The starting design is a nanobody that sits against a patch of helices and loops on its target, pyroglutamyl-peptidase I from Atopobiaceae.

Target sequence: MEKILVTGFEPFGGEQTNPSWEVASTLPSAIGGRAVVCERIPVSFGRAPAAVLAAIRREDPSIVLCLGQAGGRAKVTPELVGINYADARIPDNDGAQPRGARLLEDAPDARFSTLPVRAMAQAMVDAGVPAAVSYTAGAFVCNAVLFSVLHALAESRPSVRAGFVHVPYSPEQARRLPGETPSMPVALMRRAIVSGLECACARG

Starting nanobody: EVQLVESGGGLVQAGGSLRLSCVASGITSSLPFMAWYRQPPGNERDWVATIFMDFTVYADSVKGRFTVSRDNAKNTLYLQMNSLEPEDTATYYCWDIIRDIWGQGTLVTVSS

This is the structural model for those sequences.
């Protein structure tokens, strides 16, 4: 049985949980006829891309979906593009804070997701979840993972399809923030990810 | 075609030091994303350290004792190993993470 690798992040920024890991670790054991395996990755420029690529080498998946949290967004957002750039406004969990630097000198400026992100976003909407394609994964660890994984797969495993989806805050997290902070139940995030992955499986 | 060749392994007494080298050939550019792994006898490969951009990260078991460095002019990755312990006995491999290429390994034996 072919595998889907889904990753989620450890907590960051004083939070005790990260919805990206809550979703990843509670997905069904199979989606679209493929086994689901999950990996928790550190919020670290130096460790996160390597952890994903090591998990890809170990699990040999046909689909890779990395999840992260984008606080302040109200929708689940499949990412179109990772960019070859890091500009961290705050340090990561290992204290790294690159300021306006290329991630990989010998790589292009950007790599598109190889997942059908427009179709995935539509599938999420059709399943009753607010969703839209995002055109920027930012310039922090999430983008570094997206770009580095896409670039490495293009170089060494071009048949593996990969992408990134950002999820909002959970309601529990939002309760500790200003009262108009957008949130989404983790169960709804999970429904979106399942629907998006079913879509990706059907299209390839 | 990129190839990686490790060297510098050998027999050393506990408390000693070794420096491993990983030389890349067939490369047209830098080594931007590299790692060291080790395989103790009869065990699986374990992560040791990663170098990415200007950052280095280490497994807890080697922090403060091992240092990764890179010389792009020589297309070489180094692993400086200090305060070696018998538990550091393993075959050490370098990994080009982007190209998914491994070297053949170099054996380090630390005697008590």
């Amino acid at each position: 049985m072919e595998k889907i690798l889904v990753t989620g992040f450890e907590p960051f920024g004083g939070e005790q949980t990260n919805p990206s890991w809550e979703v990843a670790s509670t997905l069904p054991s199979a989606i679209g006829g493929r086994a689901v395996v999950c990996e928790r990755i550190p919020v670290s420029f130096g460790r996160a891309p390597a952890a994903v690529l090591a998990a890809i080498r170990r699990e040999d998946p046909s689909i890779v979906l990395c999840l992260g949290q984008a606080g302040g967004r109200a929708k689940v957002t499949p990412e179109l593009v990772g960019i070859n750039y890091a500009d961290a406004r705050i340090p990561d969990n290992d204290g790294a804070q690159p300021r306006g630097a290329r991630l990989l000198e010998d790589a292009p400026d950007a790599r598109f997701s190889t997942l059908p992100v427009r179709a995935m976003a539509q599938a999420m909407v059709d399943a009753g979840v607010p969703a839209a394609v995002s055109y920027t994964a930012g310039a922090f660890v999430c983008n570094a993972v997206l770009f580095s994984v896409l670039h490495a797969l293009a170089e060494s495993r071009p048949s593996v399809r990969a992408g990134f989806v950002h999820v909002p805050y959970s309601p529990e997290q939002a309760r500790r923030l200003p009262g108009e902070t957008p949130s989404m139940p983790v169960a709804l995030m999970r429904r979106a990810i399942v629907s998006g992955l079913e879509c990706a499986c059907a299209r390839g | 075609e990129v190839q990686l060749v490790e060297s510098g392994g050998g027999l050393v007494q506990a408390g000693g030091s070794l420096r491993l080298s990983c030389v890349a050939s067939g490369i047209t550019s830098s080594l931007p994303f590299m790692a060291w792994y080790r395989q103790p006898p009869g065990n699986e490969r374990d992560w040791v350290a990663t170098i990415f951009m200007d950052f280095t990260v280490y497994a807890d078991s080697v922090k403060g004792r091992f240092t990764v460095s890179r010389d792009n002019a020589k297309n070489t990755l180094y692993l400086q190993m200090n305060s070696l312990e018998p538990e550091d006995t393993a075959t050490y491999y370098c990994w080009d993470i982007i190209r998914d290429i491994w070297g053949q390994g170099t054996l380090v034996t630390v005697s008590s």

Residues are numbered sequentially along each chain, not by an antibody scheme. The binder's CDR1 lies along the target loop carrying L104 and D106, and also reaches helical P49 and A50. CDR2 covers the target loops around F45, P98 and L103. CDR3 rests on the helices bearing L53 and A152 and forms salt bridges to target arginines, while framework tryptophans W47 and W102 lean on target R47 and R57.

All structures and binding effects here are computed estimates that only experiments could confirm. Each trial makes substitutions in the binder and is compared with the parent sequence, the best design up to that point.

Trial 1. S30 in CDR1 hydrogen-bonds to target D106 through both backbone and side chain. What does S30R do?

Result: The substitution is predicted to be neutral, and the parent sequence stays. R30 keeps the backbone bond but loses the side-chain one, and binder F33 slips off target A50. Despite its opposite charge, the arginine forms no salt bridge with D106.

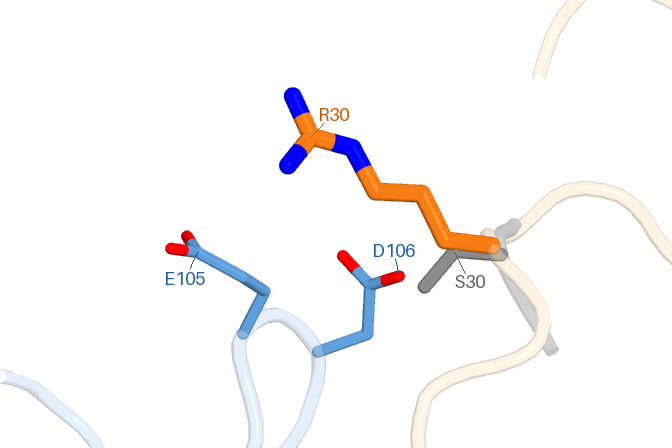
S30R near target E105 and D106, with the old side chain in gray, the new one in orange and target residues in blue. In every panel, a dashed line is a polar contact in that particular model; the text goes by what most predictions agree on, which may be fewer bonds.

Trial 2. W95 in CDR3 lies against L53 and A54 on a target helix. How does W95M fare?

Result: Predicted binding is weaker, so tryptophan stays. M95 only grazes target R57. Binder D100 gains contact with R57 but loses its salt bridge to R157, while binder W102 and F52 lose contact with R57 and L104, respectively. The broad ring probably covers this nonpolar surface and supports its neighbors better than a slim, flexible chain can.

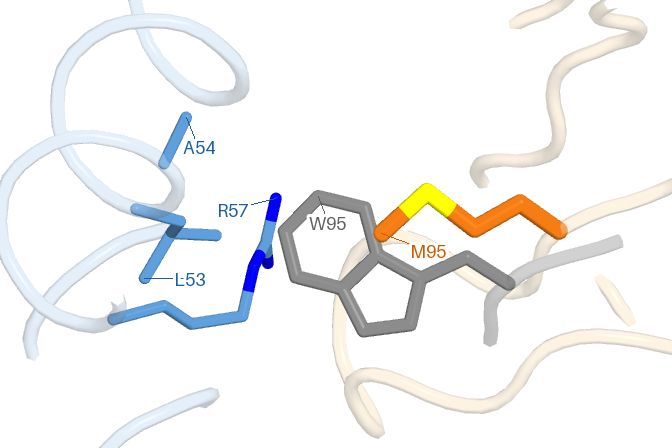
W95M with target L53, A54 and R57.

Trial 3. S29 in CDR1 touches target D106 and hydrogen-bonds to it. What happens with S29G?

Result: Computed binding is about the same, and the substitution is not kept. Glycine hardly reaches D106, which suggests that the serine's hydrogen bond is worth little, perhaps because water can replace it.

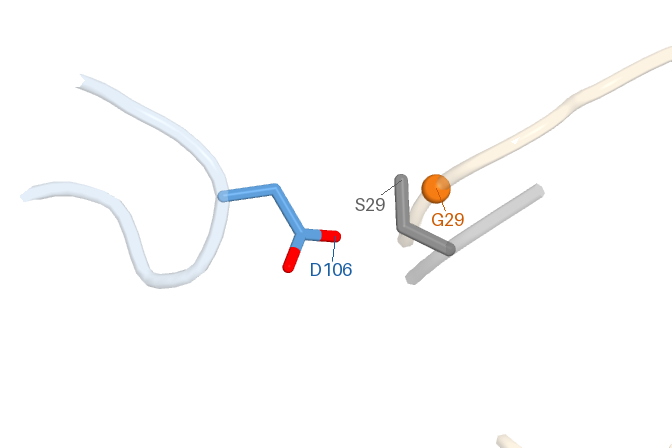
S29G beside target D106.

Trial 4. What if the same serine, bonded to target D106, becomes a large aromatic residue through S29Y?

Result: The variant is level with the parent sequence by the score and is set aside. Y29 finds no lasting contact with the target. Since both glycine and tyrosine are tolerated, this position probably lies at the rim of the interface.

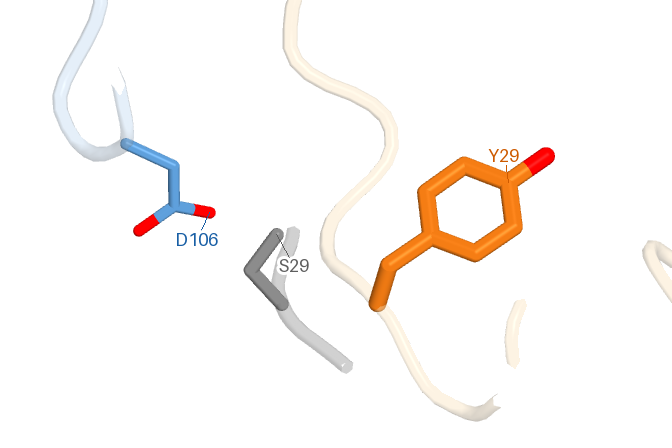
S29Y beside target D106.

Trial 5. V57 in CDR2 rests on target G46 and R47, where a loop meets a helix. What is the effect of V57A?

Result: Predicted binding barely changes, and valine remains. Alanine still touches R47, so the lost contact with G46 appears to matter little.

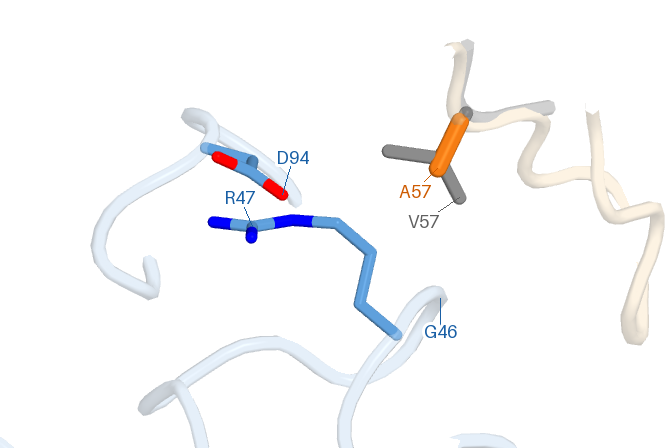
V57A with target G46, R47 and D94.

Trial 6. I97 in CDR3 contacts target L53. How does its isomer perform in I97L?

Result: I97L is predicted to boost binding and enters the parent sequence. Leucine touches A50 as well as L53, while binder F33 gains contact with target L53 and binder F52 with target P49. Moving the branch one carbon farther from the backbone seems to let these nonpolar groups fit more closely around the helix.

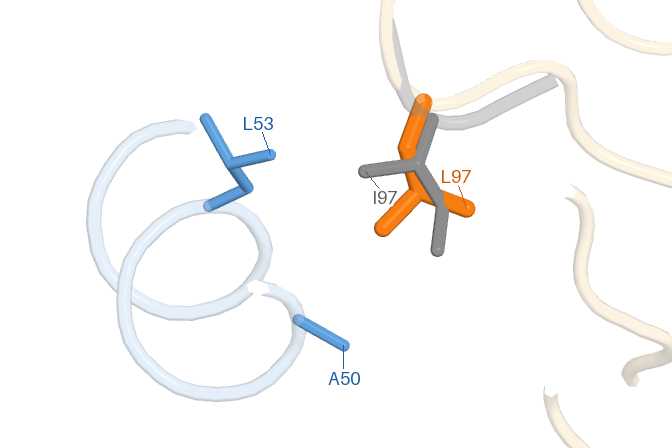
I97L against target A50 and L53.

Trial 7. S30 hydrogen-bonds to target D106, and D100 in CDR3 forms salt bridges with target R57 and R157. What follows from combining S30I and D100G?

Result: Computed binding goes down, and neither is kept. I30 gives up the bonds to D106 and rests on E105, while G100 merely brushes S156. Binder S29 picks up a hydrogen bond to D106, and binder M53 a contact with target A101. Losing the acid between the arginines is a plausible cause, but its effect cannot be separated from that of S30I.

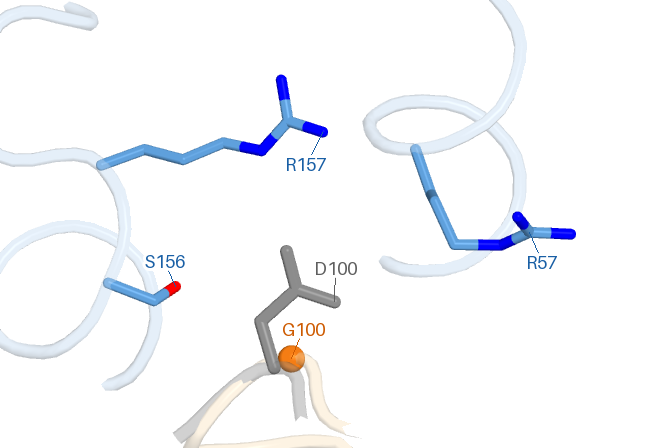
D100G with target R57, S156 and R157.

Trial 8. In the present parent sequence, I98 in CDR3 sits against helical target residues H151, A152 and E155. What does I98P do?

Result: Predicted binding is much weaker, so isoleucine stays. P98 leaves the helix and touches L104. In CDR1, S30 loses its backbone bond to D106, P32 loses L104, and F33 trades A50 for L104, while binder T50 gains a hydrogen bond to the backbone of target G46. Such scattered changes suggest that proline, shorter and restrictive to the backbone, shifts how the whole nanobody sits.

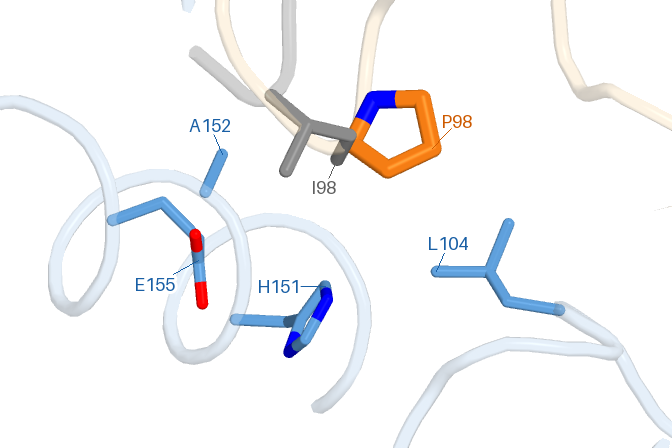
I98P with target L104, H151, A152 and E155.

Trial 9. F33 in CDR1 covers target P49, A50 and L53. How does F33V compare?

Result: It is inferior by the score and is dropped. V33 loses the helix and only skims L104. Valine is nonpolar, but probably too short to reach this patch.

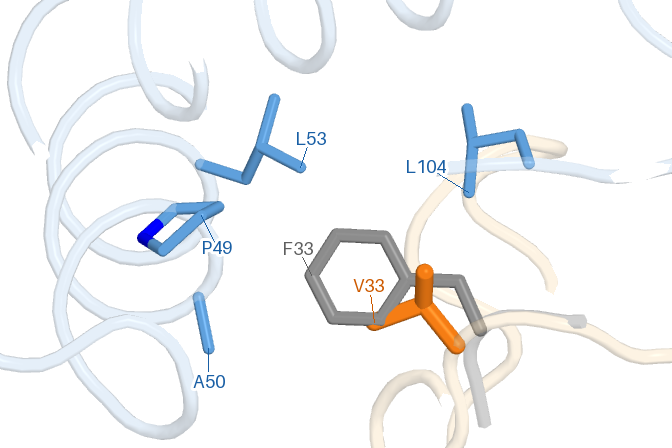
F33V with target P49, A50, L53 and L104.

Trial 10. S30 bonds to target D106, while F52 in CDR2 nestles among target F45, P49, L103 and L104. What comes of S30T together with F52R?

Result: The pair is predicted to diminish binding, and the parent sequence stands. T30 keeps a hydrogen bond to D106 but loses the backbone one. R52 touches G46 and hydrogen-bonds to S148 and the backbone of F45, in place of the ring's nonpolar contacts. A charge may suit this greasy site poorly, though this trial alone cannot assign the loss to either substitution.

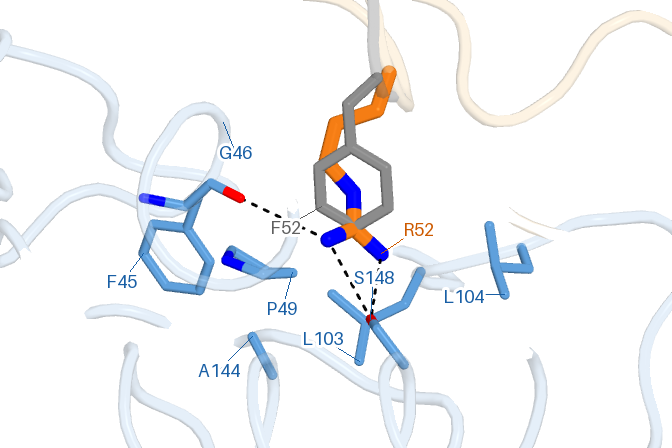
F52R among target F45, G46, P49, L103, L104 and S148.

Trial 11. I98 lies against target H151, A152 and E155. What is the effect of I98D?

Result: The substitution is predicted to be strongly deleterious and is discarded. The complex cannot be modelled with confidence, so no new contacts can be described. Aspartate would remove nonpolar bulk and bring a negative charge near E155, either of which could contribute.

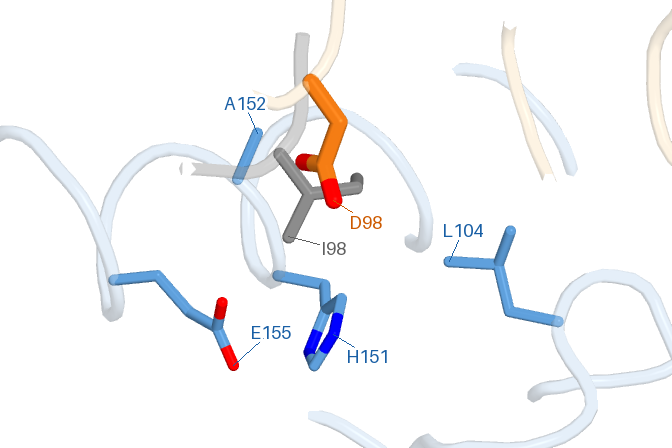
I98D with target L104, H151, A152 and E155.

Trial 12. P32 in CDR1 leans on target L104. What happens with P32S?

Result: Computed binding goes up, and S32 is carried forward. Serine itself makes only faint contact with L104 and E105, but binder F33 now reaches L104 and binder F52 touches target S148. The benefit is probably indirect, with a less constrained backbone allowing the nearby rings to settle.

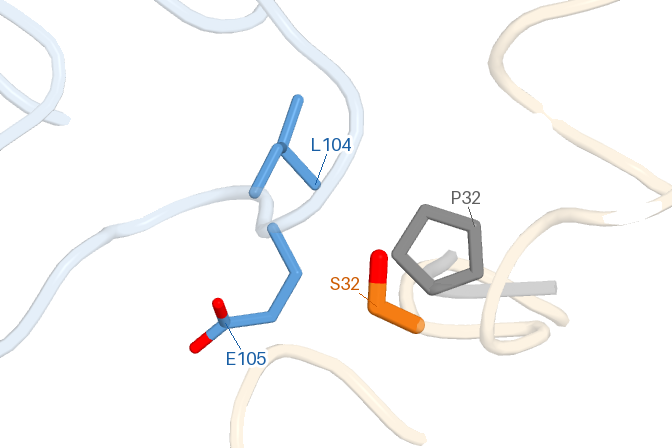
P32S beside target L104 and E105.

Trial 13. S29 now just rests against target D106, and F55 in CDR2 contacts target loop residues F45, A96 and P98. How do S29G and F55L fare together?

Result: The pair is predicted to be beneficial, and both join the parent sequence. G29 scarcely meets D106, while L55 keeps F45 and A96 and exchanges P98 for G46. S29G alone was neutral in an earlier parent sequence, which points toward F55L, perhaps because leucine fits better near G46. F55L is not tested alone, however, so the credit remains uncertain.

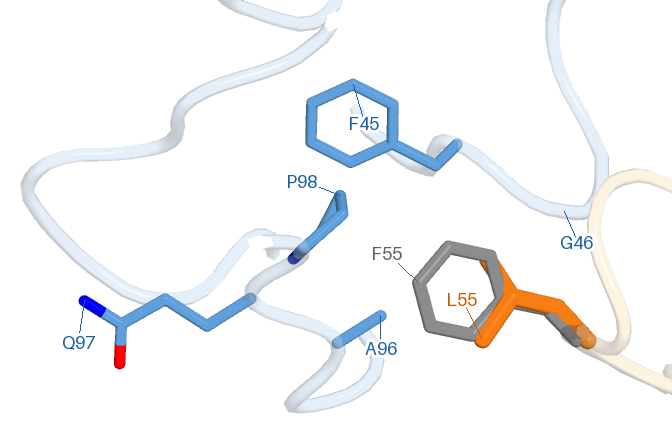
F55L with target F45, G46, A96 and P98.

Trial 14. F52 still sits among target F45, P49, L103 and L104. What does F52R do by itself?

Result: Predicted binding is weaker, and phenylalanine is retained. R52 touches L104 and hydrogen-bonds to the backbones of F45 and L103, but loses P49. Binder M53 moves from target P98 toward L104 and E105, and binder L55 loses A96. Here the arginine alone accounts for the decline, probably because its hydrogen bonds do not repay the cost of placing a charge where a nonpolar ring fits.

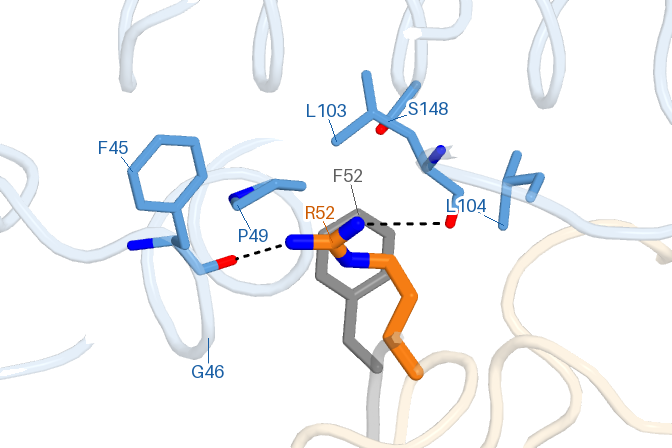
F52R with target F45, P49, L103 and L104.

Trial 15. F33 now contacts target P49, A50, L53 and L104. What is the effect of F33L?

Result: The substitution is predicted to be neutral, so the parent sequence is unchanged. L33 touches P49, A50 and L53 only lightly, and binder W95 loses target L53. The contacts do not explain why this costs so little. Leucine may retain just enough of the reach that valine lacks, although the two were tried in different parent sequences.

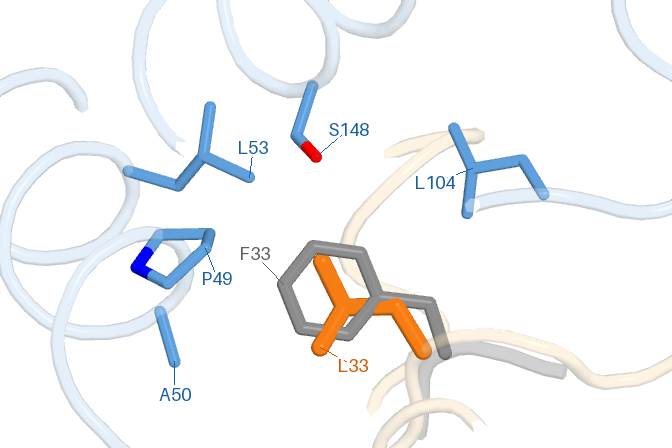
F33L with target P49, A50, L53 and L104.

The best design overall comes from trial 13 and carries S29G, P32S, F55L and I97L. It is far superior to the starting design by the score, and its interface is predicted with confidence.

Final nanobody: EVQLVESGGGLVQAGGSLRLSCVASGITGSLSFMAWYRQPPGNERDWVATIFMDLTVYADSVKGRFTVSRDNAKNTLYLQMNSLEPEDTATYYCWDLIRDIWGQGTLVTVSS

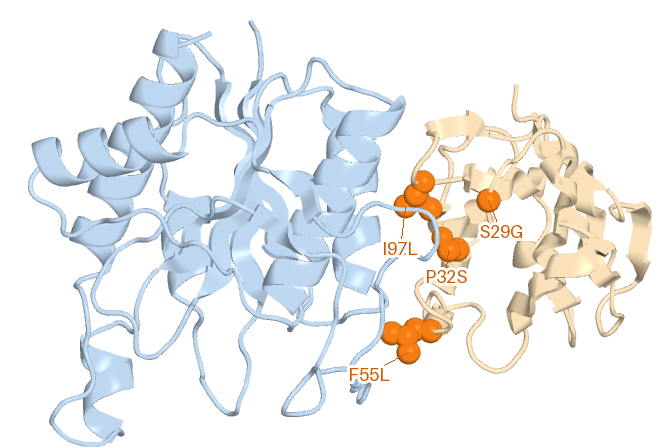
The whole final complex, with the target in pale blue, the binder in pale orange and the side chains that differ from the start as orange spheres.

For this target, the predictions favor well-fitted nonpolar side chains across the center of the interface. The helix bearing target P49, A50, L53 and A54 is best served by tryptophan at binder position 95, leucine at 97, and phenylalanine or leucine at 33. The site among target F45, P49, L103 and L104 prefers phenylalanine at binder position 52, and the helix around target A152 prefers isoleucine at 98. In the binder's loops, serine is favored over proline at 32, as is leucine at 55 when paired with glycine at 29.

Around this core, binder D100 facing target R57 and R157, and binder S30 facing target D106, seem worth preserving, though the evidence for them comes from a combined trial and arginine is tolerated at 30. Binder positions 29 and 57 accept the replacements tried. The predictions argue against methionine at 95, valine at 33 and arginine at 52, and most strongly against proline or aspartate at 98.